The target was a subunit of the tubulin-binding prefoldin complex from Saccharomycetales. Its site consisted of two strands joined by a glycine-containing turn, with a helical surface alongside.

Target sequence: MSSDTKTSGLSKEEKQRKFQQQYNDFQETINQLTEKINQLRGDYDEHTIVLDTLKKAPKDRNCYRMVGGVLISNTAEEAAQILETKAKNIVTALDNLSKELVKTHKEFEKWKKDTGVKIVRTD

Starting 64-residue minibinder: MSEEEKKELLRELAAEANRAAREAERSPEAARRFERTMRKIERLLKENPQLAKGMLIFIEGPPQ

Predicted starting complex, target first:
């Protein structure tokens, strides 16, 4: 009885409450993933704007980045390398979250099929 | 002042520092403005260390 989709022995009312909780859990997960993806896309865009600026500056120009509540001085070349690495890490994180979102959607579709739950729009 | 208002102030101060830095080579007044603005930024961060999370702040310094 460890599977959320196996509810033999429960009354109709208990099954409906369990399915509602499972539906809410899926929707919360999907919402959280979507919000994080949107946040990271915004972060990526900010990094590319700053990188474009850094590439126009002399390589030895002093630049300042906020790190942990402190301004850290770097040359433009050093800052560009750091931001390029951060941008690459953001892309990797976006890829991983996008895969998790697809997986969660597939699990949600399987759950709907396994339980026969009908999704109704409420006003 | 809310957290979001403090973040917006930090972005505005960073933009001001960037503008002043671009002018500093030809304007001693702009160089002084850059230094004053950097001190404001450092104070805001010291008083609000939580602002560092989730923000990208970047300032290009004046030419050496």
């Amino acid at each position: 009885m460890s599977s959320d989709t196996k509810t033999s022995g429960l009354s109709k009312e208990e099954k409906q409450r369990k399915f509602q909780q499972q539906y809410n859990d899926f929707q919360e997960t999907i919402n959280q993933l979507t919000e994080k993806i949107n946040q990271l896309r915004g972060d990526y865009d900010e990094h590319t704007i700053v990188l474009d600026t850094l590439k126009k500056a002399p390589k030895d120009r002093n630049c300042y980045r906020m790190v942990g509540g402190v301004l850290i001085s770097n040359t433009a070349e050093e800052a560009a390398q750091i931001l390029e690495t951060k941008a690459k890490n953001i892309v990797t994180a976006l890829d991983n979250l996008s895969k998790e979102l697809v997986k969660t959607h597939k699990e949600f579709e399987k759950w709907k099929k396994d339980t026969g739950v009908k999704i109704v729009r409420t006003d | 002042m809310s957290e979001e208002e403090k973040k917006e102030l930090l972005r505005e101060l960073a933009a001001e520092a960037n503008r002043a830095a671009r002018e500093a080579e030809r304007s001693p007044e702009a160089a002084r403005r850059f230094e004053r603005t950097m001190r404001k930024i450092e104070r805001l961060l010291k008083e609000n260390p939580q602002l560092a999370k989730g923000m990208l702040i970047f300032i290009e310094g004046p030419p050496q």

All structures and binding effects described here were predicted by a model, and experiments might show otherwise.

At the start, the binder's helices laid L10, M38, I41 and L45 against a patch formed by target Y64, M66 and L71. The binder's C-terminal loop ran beside a target strand, with I57, I59 and G61 making backbone hydrogen bonds to target M66, Y64 and N62, respectively. Each variant was compared with the parent sequence, meaning the best design at that point.

The first variant combined E42→K with A52→S and was predicted to be advantageous. In helix 2, lysine packed against target L71, which glutamate had only grazed. In the loop, serine kept alanine's contacts with target M66 and G68 and added a hydrogen bond to the backbone of target G69. Either substitution could have supplied the gain, and both entered the parent sequence.

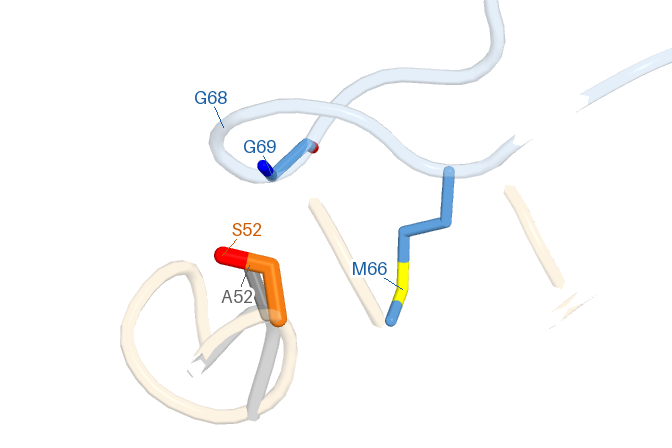
A52→S beside target M66, G68 and G69, with the old side chain gray, the new one orange and target residues blue. The close-ups each come from a single predicted structure, whose polar contacts are dashed; the discussion ignores those that don't recur across predictions.

The loop substitution F58→V was predicted to be strongly advantageous. Phenylalanine had contacted target V50, L54, C63 and R65, whereas valine reached only V50 and R65, and binder I59 stopped packing against target Y64. These losses did not explain the gain, but a compact, β-branched residue may have better suited an extended chain running beside a strand. V58 was carried forward.

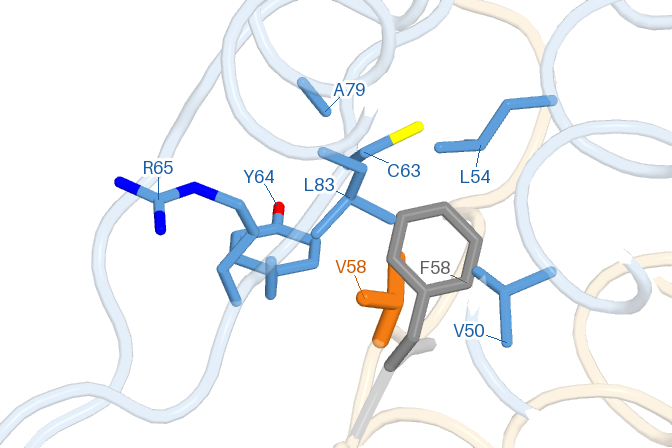
F58→V among target V50, L54, C63 and R65.

Together, K46→R and I57→A were predicted to be severely damaging. Binder position 46 remained at the fringe of target G69. Alanine still touched target M66, but the backbone hydrogen bond between them disappeared, and neighboring contacts shifted. Trimming isoleucine may have loosened the strand pairing, although its effect was not isolated. The parent sequence was retained.

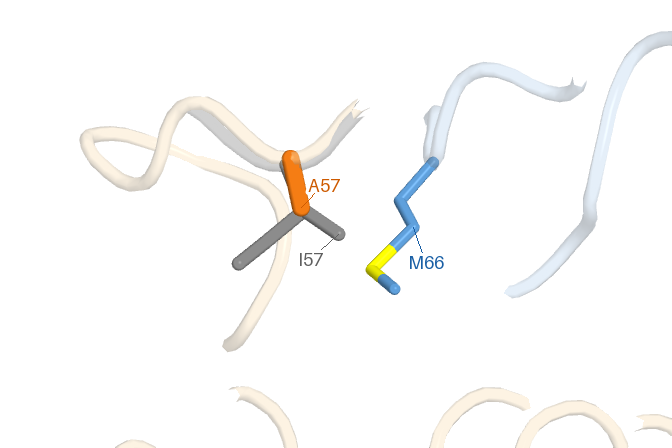
I57→A next to target M66.

In helix 2, F34→L was predicted to be highly damaging. Phenylalanine had only brushed target Y64, and leucine made no lasting contact. Elsewhere, binder I41 lost its packing against target L71, as did binder E60 against target R61 and C63. These distant losses suggested that the ring helped hold the binder in shape.

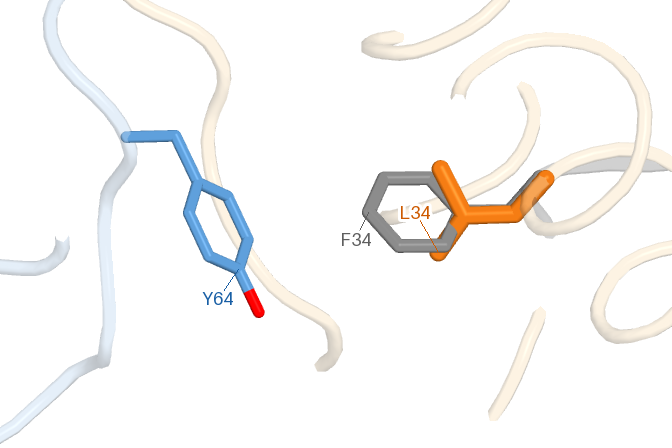
F34→L near target Y64.

At the same position, F34→D was also predicted to be highly damaging. The binder could no longer be placed reliably on the target. A short, charged side chain would be a poor replacement for a ring serving as hydrophobic support, and F34 stayed.

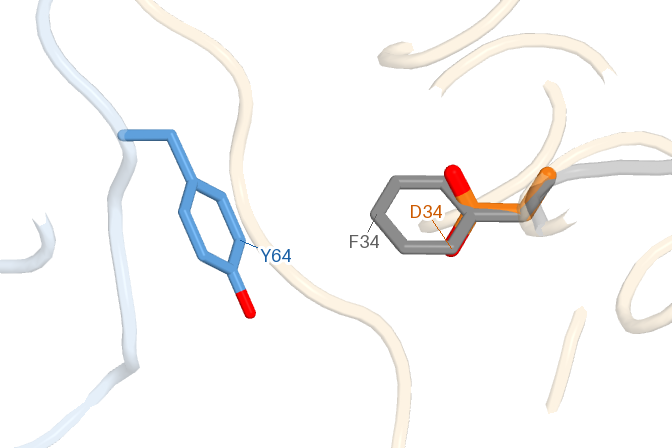
F34→D near target Y64, with the variant superimposed on the parent's pose.

Pairing L10→M with L45→F was predicted to be very damaging. Methionine in helix 1 preserved the contact with target M66. Phenylalanine in helix 2 kept target M66 and G69 but exchanged L71 for V70, while binder S52 lost its packing and its hydrogen bond at the target's turn. The larger ring may have crowded this corner, though the methionine could have contributed. Neither was kept.

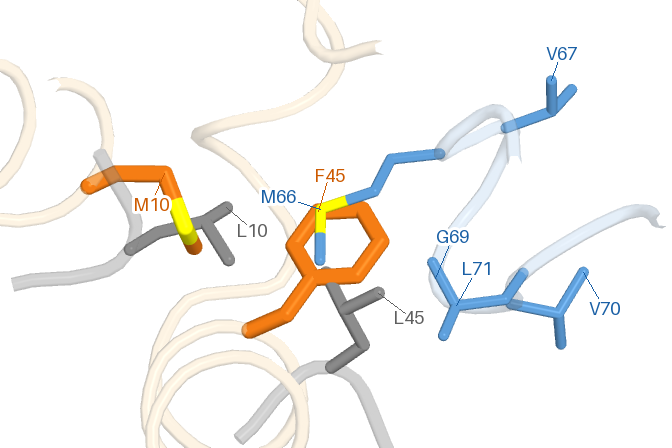
L45→F and L10→M around target M66, G69, V70 and L71.

The loop substitution E60→Y was predicted to be tolerated, with no clear change. Glutamate had formed a salt bridge with target R61. Tyrosine lay against target T53, L54 and R61 and hydrogen-bonded to the L54 backbone. The new contacts apparently balanced the lost charge pair, and the parent sequence stood.

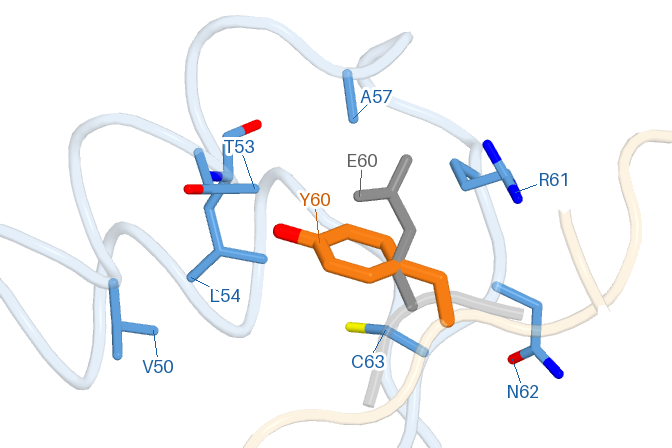
E60→Y beside target T53, L54 and R61.

A variant carrying P49→R, V58→Y and I59→K was predicted to be severely damaging and was discarded. It had no dependable binding arrangement. In the parent, V58 packed against target V50 and R65, I59 paired with the backbone of target Y64, and P49 skimmed target G69. Renewed bulk at binder position 58 or added charge in the loop were plausible causes, but they could not be separated.

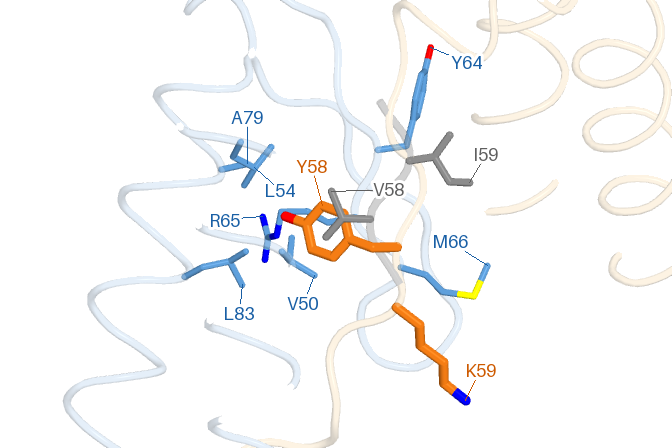
V58→Y and I59→K with target V50, L54, Y64 and R65.

On its own, V58→L was predicted to be damaging. Leucine kept target V50 and reached L54 in place of R65, while binder E60 lost its packing against target R61 and C63. Valine had now outperformed both leucine and phenylalanine, which suggested that larger side chains here displaced the adjoining loop.

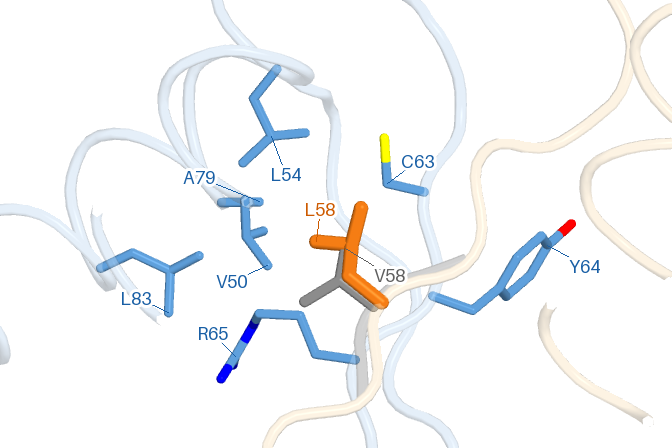
V58→L among target V50, L54, C63 and R65.

The combination of K42→D, L56→F and P62→A was predicted to be very damaging, and no reliable complex emerged. In the parent, K42 had rested on target L71, L56 had lain against target E46, H47 and V50, and P62 had grazed target R61. A carboxylate beside leucine or a bulky ring against the helix might have fitted poorly. All three substitutions were dropped.

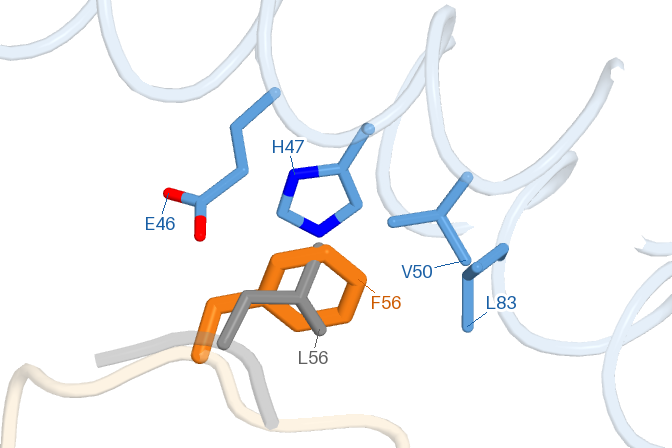
L56→F facing target E46, H47 and V50.

Three loop substitutions, L56→A, E60→Y and G61→A, were jointly predicted to be advantageous. A56 retained contact with target E46, H47 and V50 despite its smaller size. Y60 packed against target T53, L54 and R61, hydrogen-bonding to the T53 side chain and the T53 and L54 backbones. A61 kept glycine's backbone bond to target N62, added a hydrogen bond to target R61, and packed against target N62 and Y64.

Elsewhere, binder R11 gained a salt bridge with target E46, while the hydrogen bonds from binder I57 to target M66 and from binder S52 to target G69 were lost. Because tyrosine alone had been neutral, the gain probably required at least one of the alanines. This variant became the parent sequence.

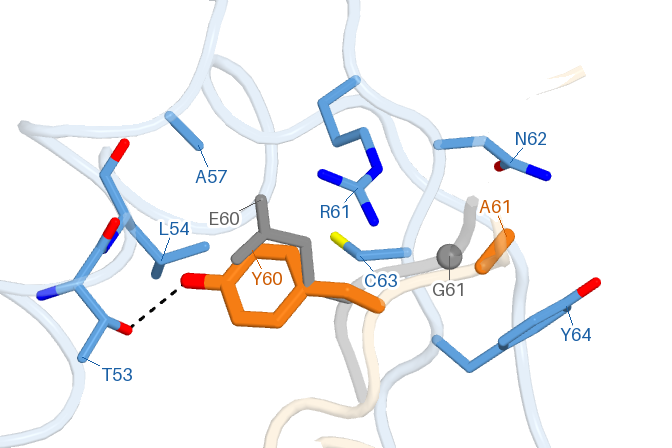
E60→Y and G61→A with target T53, L54, R61, N62 and Y64.

Near the C-terminus, P63→V was predicted to be tolerated but brought no gain and was not adopted. Both side chains merely brushed target R61, consistent with a position at the margin of the interface.

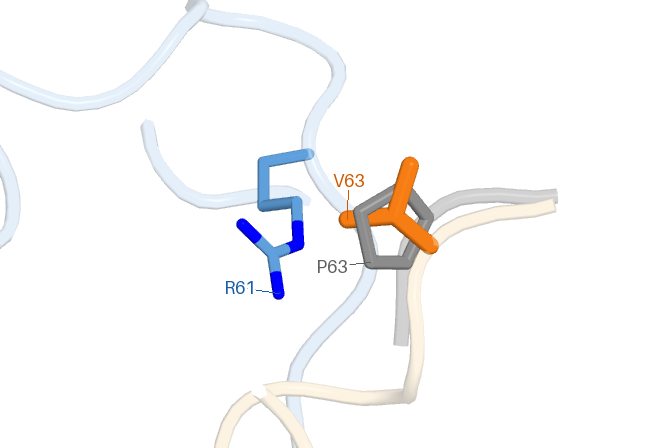
P63→V near target R61.

K42→N with L51→M was likewise predicted to be tolerated, leaving the parent sequence in place. Asparagine only grazed target L71, and methionine lost leucine's faint contact with target M66. Binder L45 and S52 also gave up some contacts around the target's turn, which therefore seemed dispensable.

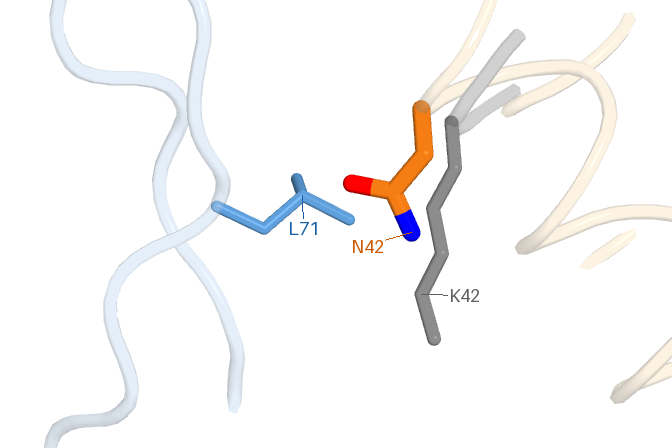
K42→N beside target L71.

Introducing a charge with P49→D was predicted to be tolerated, without benefit. Like proline, aspartate sat in the loop at the edge of target G68 and G69, probably leaving its charge in solvent. The hydrogen bond from binder S52 to the backbone of target G68 vanished at no evident cost. P49 was retained.

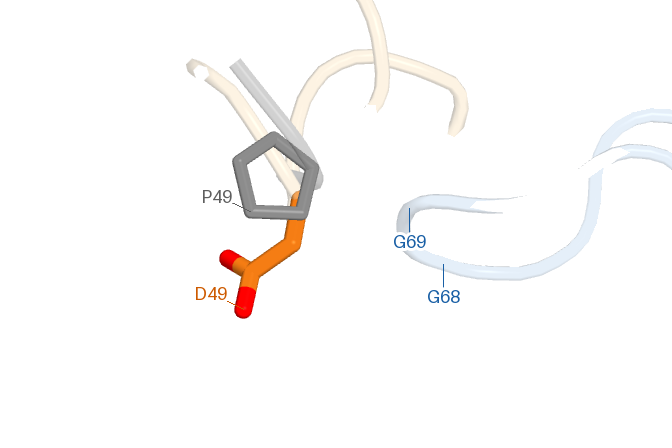
P49→D near target G68 and G69.

The substitution S52→Q was predicted to be tolerated and essentially neutral, so it was not carried forward. Glutamine kept target M66 but lost serine's contacts with target V67 and G68. A new backbone hydrogen bond between binder P49 and target G69 may have offset this.

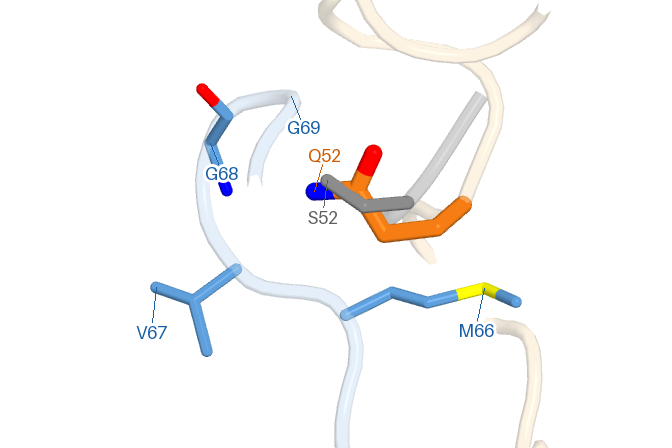
S52→Q beside target M66, V67, G68 and G69.

The reversion S52→A was also predicted to be tolerated, with little change. Alanine packed only against target M66 and had no hydroxyl to offer the turn. Serine remained in the parent sequence, but its hydrogen bond appeared unnecessary in this background.

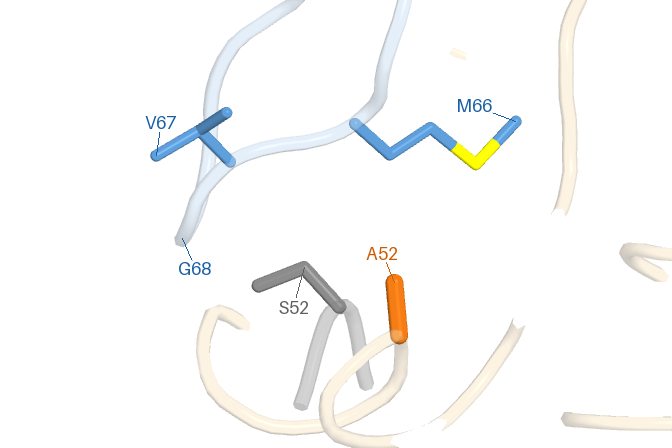
S52→A beside target M66, V67 and G68.

The best design carried E42→K, A52→S, L56→A, F58→V, E60→Y and G61→A. Together these were predicted to be strongly advantageous over the start, and the interface was modelled with confidence.

Final sequence: MSEEEKKELLRELAAEANRAAREAERSPEAARRFERTMRKIKRLLKENPQLSKGMAIVIYAPPQ

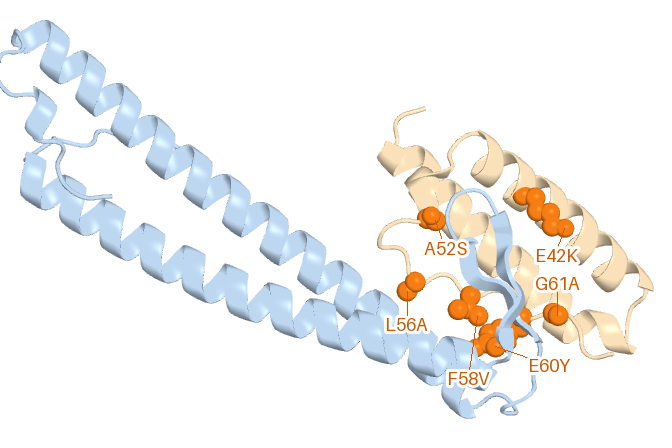
The final complex, with the target pale blue, the binder pale orange and side chains that differ from the start as orange spheres.

Overall, the predictions favored a binder that covered target Y64, M66 and L71 with nonaromatic hydrophobic side chains at positions 10, 38, 41 and 45, apparently supported by phenylalanine at 34. They also favored an extended binder loop paired with the target strand, with isoleucine at 57 and 59 and, most clearly, a compact valine at 58. Tyrosine at 60 was favored in company with alanines at 56 and 61, while binder positions 49, 51, 52 and 63 allowed some variation, as did 42 with asparagine. The predictions argued against replacing F34 or enlarging V58. Less certainly, since the evidence came from combined substitutions, they disfavored aromatic rings at binder positions 45 and 56, alanine at 57, aspartate at 42 and lysine at 59.